Biochemist: The target is an FCP1 homology domain-containing protein from Metakinetoplastina: MKATKAKSGNTATNAVPFNNAPLKIVFLDCDGVVSPFGGPLFAPRQMKFLADIINGSGAQIVLSSSWRTTDFGRKEVARQLTQFGMPVFIDCTPTLPDKPRSVEILSWIDSNKRKYNIVNFVALDDINLPLSAPDRNFFARHAIVTNATTGLTEANVKQALQMLSDTNNI

The starting nanobody, numbered sequentially along its chain, is: QVQLVESGGGLVQAGGSLRLSCAASGFTSSIRFMAWFRRAPGKEREFVAAIEWSSGRTDYTDSVKGRFTISRDHAKNTVSLQMNSLRPEDTAVYYCATNSEGNGRWYWGQGTRVTVSA

This is the structural model for those sequences.
């Protein structure tokens, strides 16, 4: 590999991430995604669509849902993921008072890019995350905004798999 | 088969109290836990409180800690939510929910409305 000179005055060592294996992340919201409004919590159809995304992409899950804020919520999401044949989430996004969820997601990425080789991500949410993101166009390439009444659809699965197919989109 | 019936909702002034109750029937297996969720107009359904049926261990969302208390009555398969120091932002439809050990499924009540006026 030819050394590309790290020029430009940045003296901070850009250490190789502690875990160098490529990591794709799905940031998971539950309500309006796998728990559609007016329907059951962790609805079987939507959970199977989530499993198709996770198992088809090899992505790990980071929980961005309000379910992340209590011990009960975290344990129940983990149980549901396992029940539907997925790995449990590896972490939760931080709770940042008065900041939108898009910023909580980006904060997690920034805080963890030294620990993980994060090569791509998708956020699944019924909130229009790009509208609140510091860079709307960037976040739009990484967001799937569900209809809260239907939750995840087969079209969303195809979209997520396509978005996650790139190993250099961060 | 499984039925959850909530009661105790109503109109109350800020600073007041209400006690919600939920009776579960039609179970053929053990209750794993009972919980309260709420949905305010224009907002997502949010977790309020849960109690693990066998142990009595409880959990609460931060905004209600110290004000709300969940409790259970094993003999009646009833869960209650004592709501004190109510605020206008507590206005919501409150839903009882339960998870069965037998099939792992969630069962929901129809909800009871709580309105907290300023």

Structural biologist: All structures and binding changes here are computed rather than measured, and reflect how a structure prediction model judges each variant's interface.

Biochemist: What does p.Trp106Arg, in CDR3, do in the first trial?

Structural biologist: Predicted affinity falls, so the starting design remains the baseline. The binder's Trp106 lies against target Leu41, Phe72 and Glu76 and hydrogen-bonds to that glutamate. Arginine could in principle pair with the acid, but the variant has no reliable placement. It probably cannot replace a broad ring against hydrophobic neighbours.

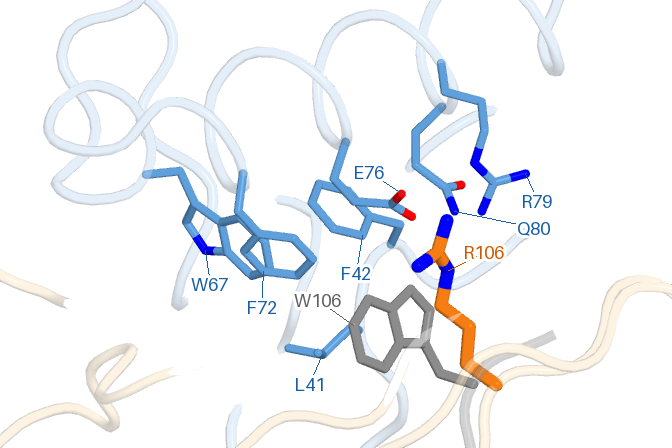
p.Trp106Arg overlaid on the earlier pose near target Leu41, Phe72 and Glu76, with the old side chain gray, the new one orange and target residues blue. Throughout, dashed lines are the polar contacts of just the one model drawn; the text goes by what most predictions agree on, which may be fewer bonds.

Biochemist: What about p.Ser55Gly in CDR2?

Structural biologist: Predicted affinity is essentially unchanged, and the baseline keeps serine. Neither residue touches the target consistently. Framework contacts appear elsewhere, including a salt bridge from binder Glu44 to target Arg101, but bring no net advantage.

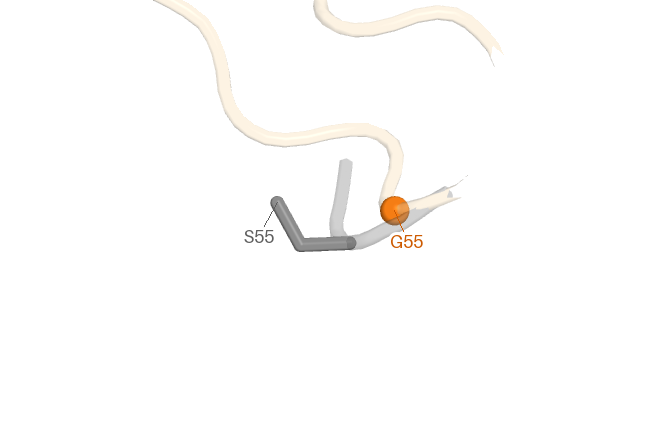
p.Ser55Gly, with no target residue near enough to draw.

Biochemist: And p.Asp59Phe, also in CDR2?

Structural biologist: It is predicted to bind worse and is dropped. Binder Asp59 rests against target Phe72 and hydrogen-bonds to the backbone of Asp71 and Phe72, despite sharing Asp71's negative charge. A phenyl ring cannot make those bonds, which may explain the loss, though the variant's pose is uncertain.

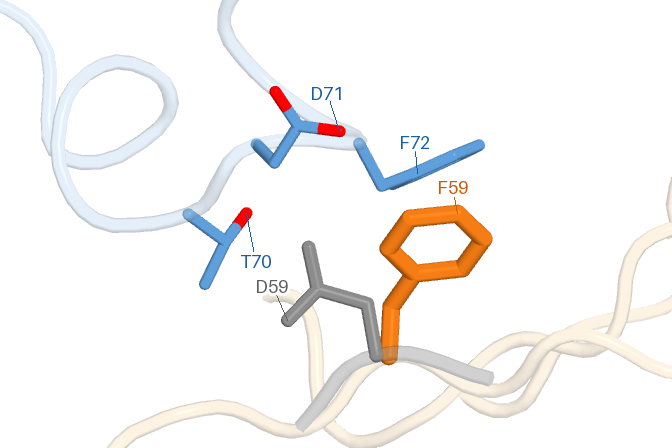
p.Asp59Phe overlaid on the earlier pose beside target Thr70, Asp71 and Phe72.

Biochemist: How does p.Gly104Ala in CDR3 fare?

Structural biologist: Predicted affinity rises sharply, making this the baseline. Glycine only grazes target Arg79 and Gln80, whereas alanine's backbone hydrogen-bonds to Gln80. The backbone of binder Asn103 also gains a bond to target Arg79, while binder Asp59 trades its bond to target Asp71 for contact with Thr70. Glycine is unusually flexible, so adding a methyl group plausibly steadies the loop against the target helix.

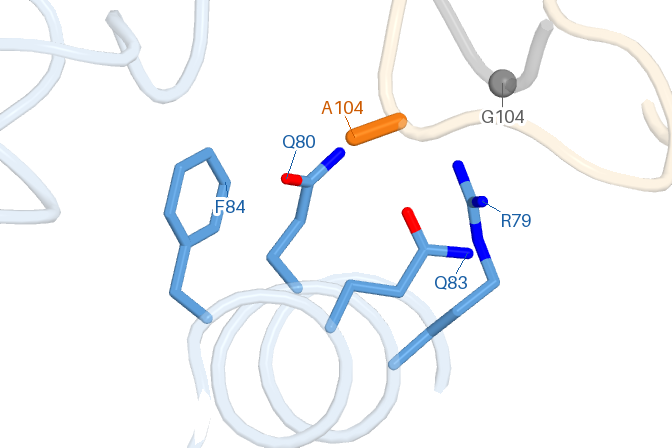
p.Gly104Ala beside target Arg79, Gln80, Gln83 and Phe84.

Biochemist: What happens with p.Arg32Phe, p.Ala50Thr and p.Ala104Asp together, one in each CDR?

Structural biologist: The predicted effect is strongly negative, and none is kept. In the baseline, binder Arg32 forms a salt bridge with target Glu76, Ala50 touches target Phe72, and Ala104 bonds to target Gln80. The variant cannot be placed with confidence. A lost charge pair, crowding by branched threonine or a poorly accommodated acid could each contribute, but this trial cannot separate them.

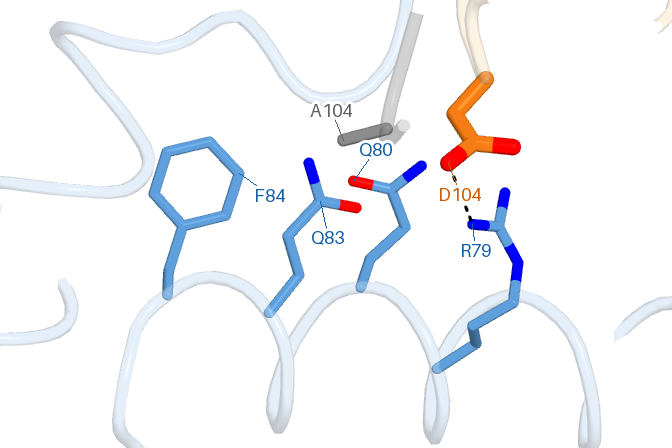
p.Ala104Asp with target Arg79, Gln80, Gln83 and Phe84.

Biochemist: What does p.Asp59Gly do?

Structural biologist: It comes out far behind in the prediction, so aspartate stays. Binder Asp59 contacts target Thr70 and Phe72 and bonds to the latter's backbone. Glycine has no side chain for either job and may also loosen CDR2, although there is no dependable pose to confirm this.

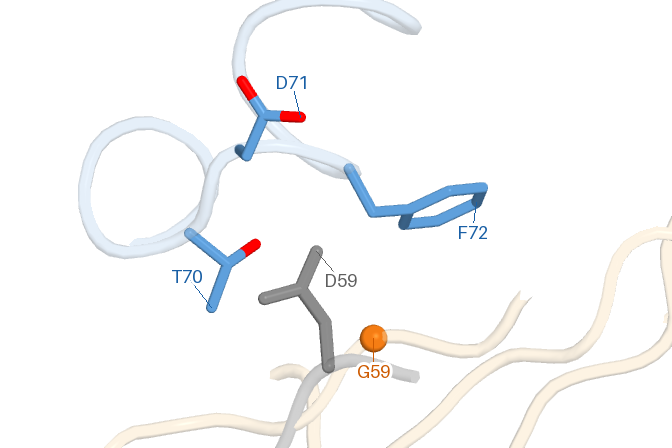
p.Asp59Gly with target Thr70, Asp71 and Phe72.

Biochemist: How about combining p.Arg32Ser, p.Arg57Lys and p.Asp59Glu?

Structural biologist: The combination underperforms in silico, and the baseline stands. In CDR1, Ser32 loses arginine's salt bridge to target Glu76 and its contact with Arg79. In CDR2, Lys57 gains a salt bridge to target Asp71, and Glu59 bonds to the backbone of target Asp71 and Phe72. The CDR1 losses or the longer acid may outweigh those gains, but no mutation is isolated.

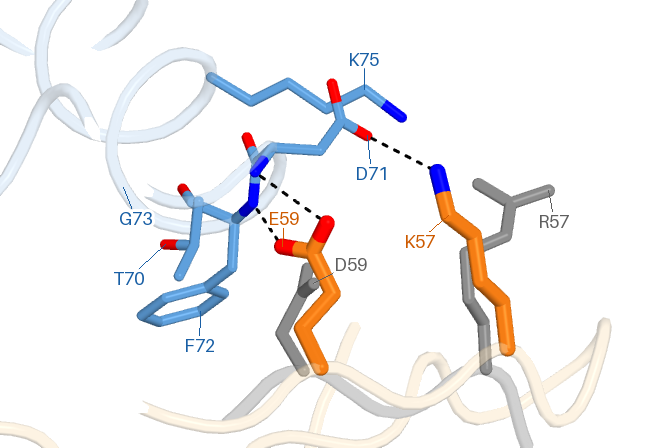
p.Asp59Glu and p.Arg57Lys near target Asp71, Phe72 and Lys75.

Biochemist: Back in CDR3, what about p.Ala104Ser?

Structural biologist: The predicted effect is neutral, so alanine remains. Serine keeps the backbone hydrogen bond to target Gln80 and adds contact with Phe84. That fits the idea that the loop's backbone matters more here than an added hydroxyl.

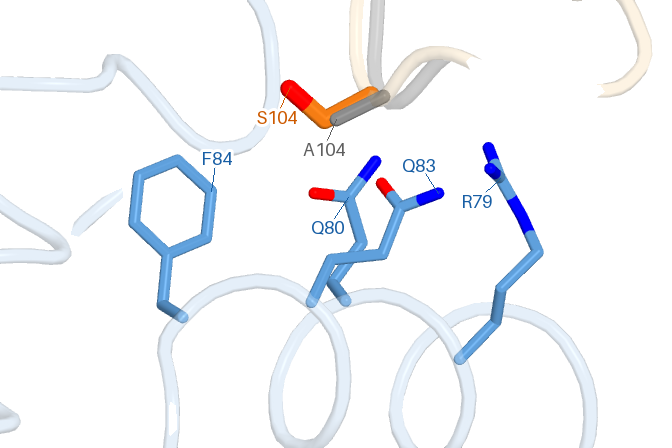
p.Ala104Ser beside target Gln80, Gln83 and Phe84.

Biochemist: And p.Gly102Asp, in the same loop?

Structural biologist: It is predicted to bind better and joins the baseline. Neither residue makes a lasting target contact, so direct contacts do not explain the gain. Elsewhere, binder Glu52 gains a salt bridge to target Lys75 while approaching the like-charged Asp71, and binder Asp59 regains its bond to Asp71's backbone. Binder Trp106 loses its contact with target Phe72 and its bond to Glu76. An indirect effect through loop shape is possible.

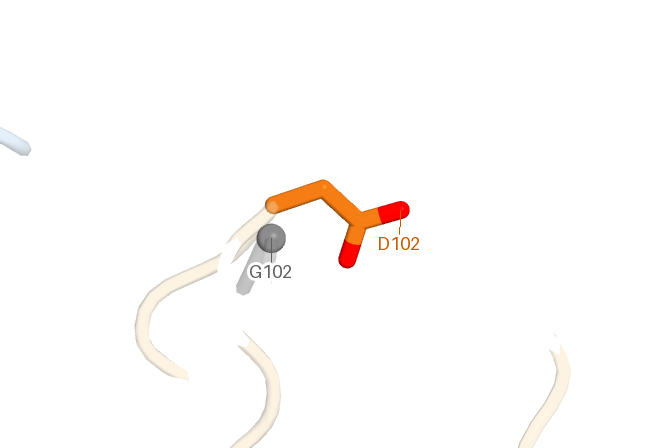
p.Gly102Asp, with no target residue close enough to show.

Biochemist: What comes of p.Glu52Asp and p.Asp59Phe in CDR2, with p.Ser100Asp in CDR3?

Structural biologist: Predicted affinity falls steeply, and all are discarded. The binder's shorter Asp52 loses the salt bridge to target Lys75. Its Phe59 still touches target Phe72 but forfeits the backbone hydrogen bonds, and its Asp100 merely brushes target Arg79, where serine had no stable contact. The lost polar interactions are plausible causes, with their shares unknown.

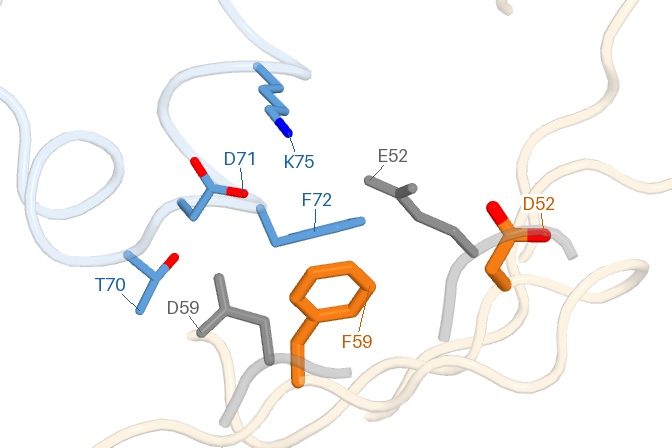
p.Asp59Phe and p.Glu52Asp near target Asp71, Phe72 and Lys75.

Biochemist: How does p.Glu101Tyr in CDR3 compare?

Structural biologist: It comes out behind in the prediction, so glutamate stays. Binder Glu101 only skims target Gln83, and tyrosine finds no consistent partner. Binder Trp106 even recovers its contact with target Phe72 and its bond to Glu76, so the contacts leave this loss unexplained.

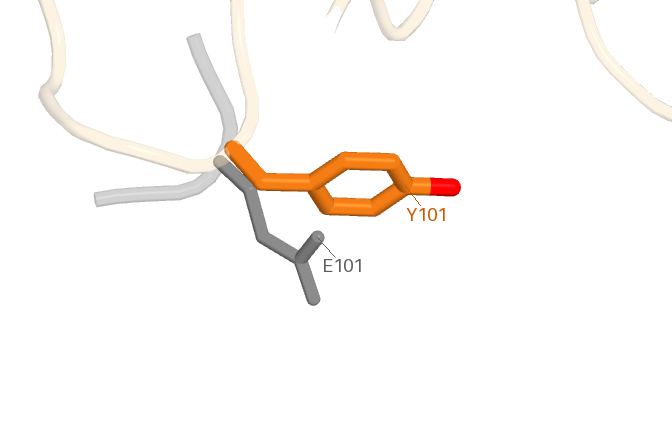
p.Glu101Tyr, with no target residue within drawing range.

Biochemist: What about p.Arg32Asn and p.Phe33Tyr in CDR1, plus p.Asn103Asp in CDR3?

Structural biologist: This set outperforms the baseline in silico and replaces it. Binder Arg32 lay against target Arg79, positive beside positive, whereas neutral Asn32 hardly reaches it. Binder Tyr33 keeps the ring contact with target Phe72. Binder Asp103 bonds through its backbone to target Arg79, where asparagine only grazed Gln83.

Binder Ala104 adds a backbone bond to target Gln83, and binder Trp106 regains target Phe72 and its Glu76 bond, though the binder's Glu52 salt bridge goes. A less positive surface probably suits target Arg79, but the credit belongs to the mutations jointly.

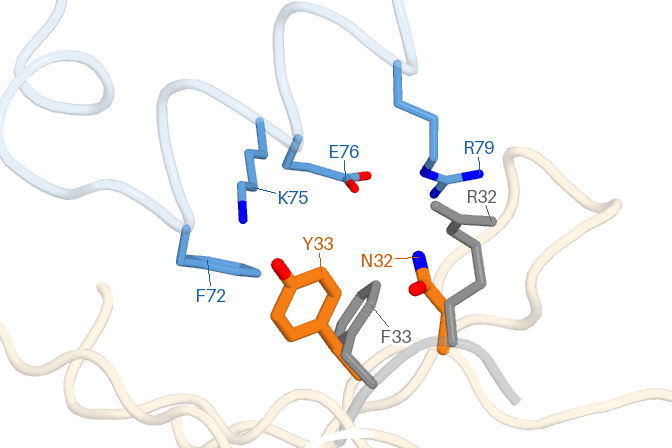
p.Phe33Tyr and p.Arg32Asn near target Phe72, Glu76 and Arg79.

Biochemist: What is the effect of p.Asn99His in CDR3?

Structural biologist: It is predicted to bind much worse and is not retained. Binder Asn99 hydrogen-bonds to target Glu76, while histidine instead leans on Arg79 and bonds to Gln80. The backbone bonds from binder Asp103 to target Arg79 and from binder Ala104 to target Gln83 disappear, suggesting that the bulkier ring disturbs how the loop sits.

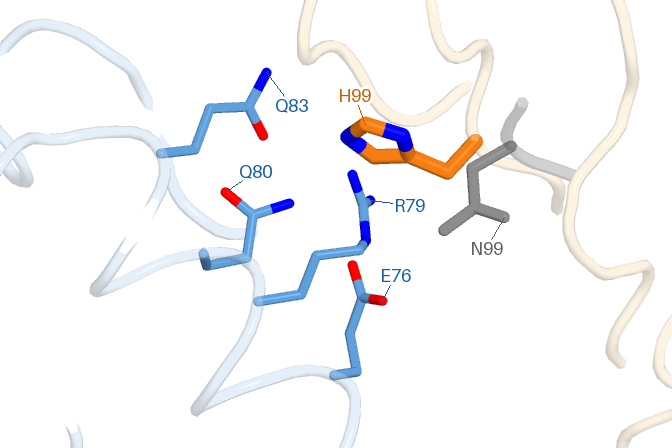
p.Asn99His beside target Glu76, Arg79 and Gln80.

Biochemist: And p.Ala104Trp?

Structural biologist: It comes out about level in the prediction, and the baseline keeps alanine. Tryptophan preserves the backbone bond to target Gln80, loses the one to Gln83, and spreads over target Pro40, Pro44 and Phe84. The added packing may offset the lost bond. With alanine, serine and tryptophan faring alike, size seems to matter little here.

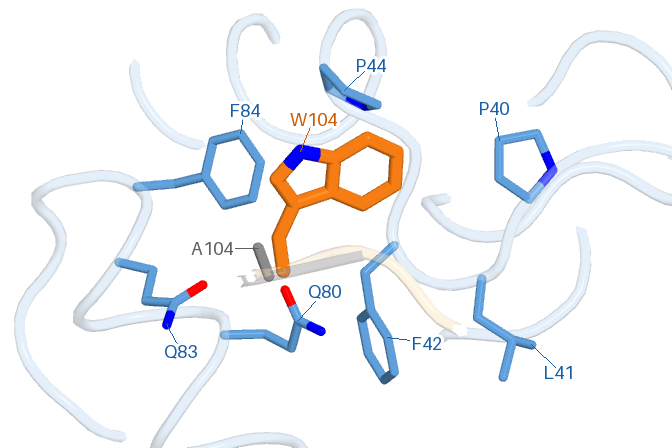
p.Ala104Trp among target Pro40, Pro44, Gln80 and Phe84.

Biochemist: How does a trial of p.Asn32Arg, p.Arg57Ser and p.Asp59Phe turn out?

Structural biologist: The predicted effect is large and negative, leaving the baseline unchanged. Binder Arg32 again puts positive charge against target Arg79, Ser57 gives up arginine's salt bridge to target Asp71, and Phe59 touches target Phe72 without bonding to its backbone. Binder Asn99 and Asp103 also lose their hydrogen bonds. Each mutation could contribute, though only p.Asp59Phe has a trial of its own, on an earlier baseline.

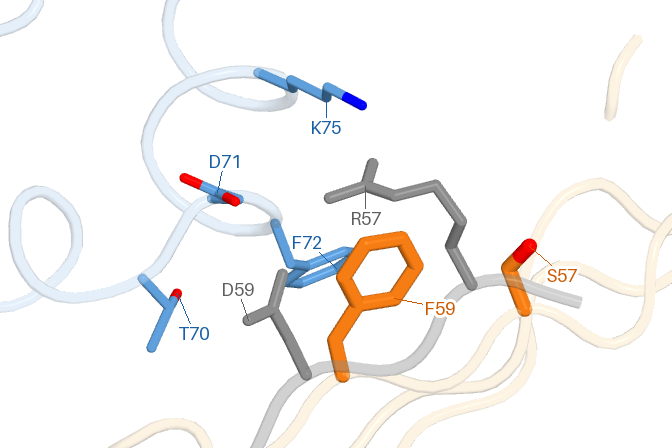
p.Asp59Phe and p.Arg57Ser near target Asp71, Phe72 and Lys75.

Biochemist: What does p.Trp106His do?

Structural biologist: Predicted affinity falls a long way, so tryptophan stays. Histidine keeps contact with target Leu41 and the bond to Glu76, and adds contact with target Phe42 and a bond to Gln80. However, it no longer reaches target Phe72, and binder Asp103 loses its bond to target Arg79. As with arginine, polar groups seem a poor substitute for the large hydrophobic indole.

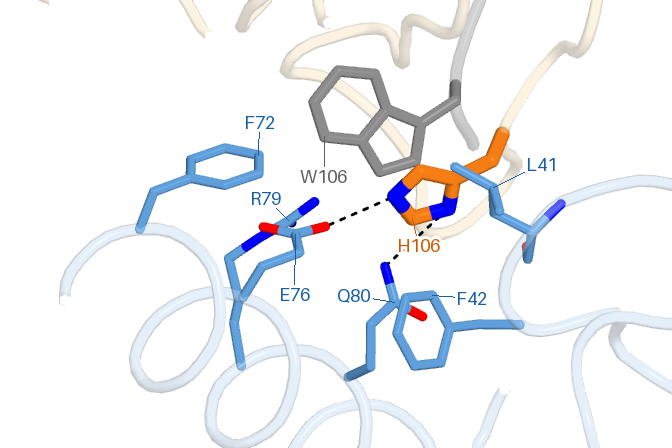
p.Trp106His among target Leu41, Phe72, Glu76 and Gln80.

Biochemist: Which design is best overall?

Structural biologist: The one carrying p.Arg32Asn, p.Phe33Tyr, p.Gly102Asp, p.Asn103Asp and p.Gly104Ala. It has a confidently modelled interface and is predicted to bind far better than the start: QVQLVESGGGLVQAGGSLRLSCAASGFTSSINYMAWFRRAPGKEREFVAAIEWSSGRTDYTDSVKGRFTISRDHAKNTVSLQMNSLRPEDTAVYYCATNSEDDARWYWGQGTRVTVSA

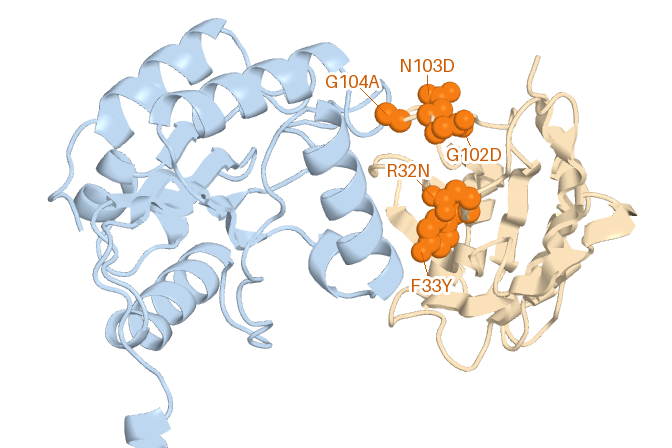
The whole final complex, with the target pale blue, the binder pale orange and side chains that differ from the start as orange spheres.

Biochemist: So what does this target want from a binder?

Structural biologist: The predictions favor a largely aromatic cover for its hydrophobic residues. Binder Tyr33, Phe47 and Ala50 meet target Phe72, binder Phe37, Arg45 and Trp108 meet target Leu41, and binder Trp106 spans both. Of these, only position 106 is varied alone, and tryptophan is preferred to arginine or histidine.

Around that core, they favor short polar side chains: binder Asp59 for the target backbone at Phe72, and binder Asn99 for target Glu76. Binder Arg57 supplies a positive partner for target Asp71. In CDR3, they favor aspartate at 102, glutamate at 101 and alanine, serine or tryptophan at 104, where the backbone bonds to the target helix. Binder Asn32, Tyr33 and Asp103 are favored as a group, possibly because they ease charge repulsion at target Arg79.

The binder residues to avoid, by these predictions, are glycine or phenylalanine at 59, histidine at 99, tyrosine at 101, glycine at 104, and arginine or histidine at 106, even where the replacement offers new contacts.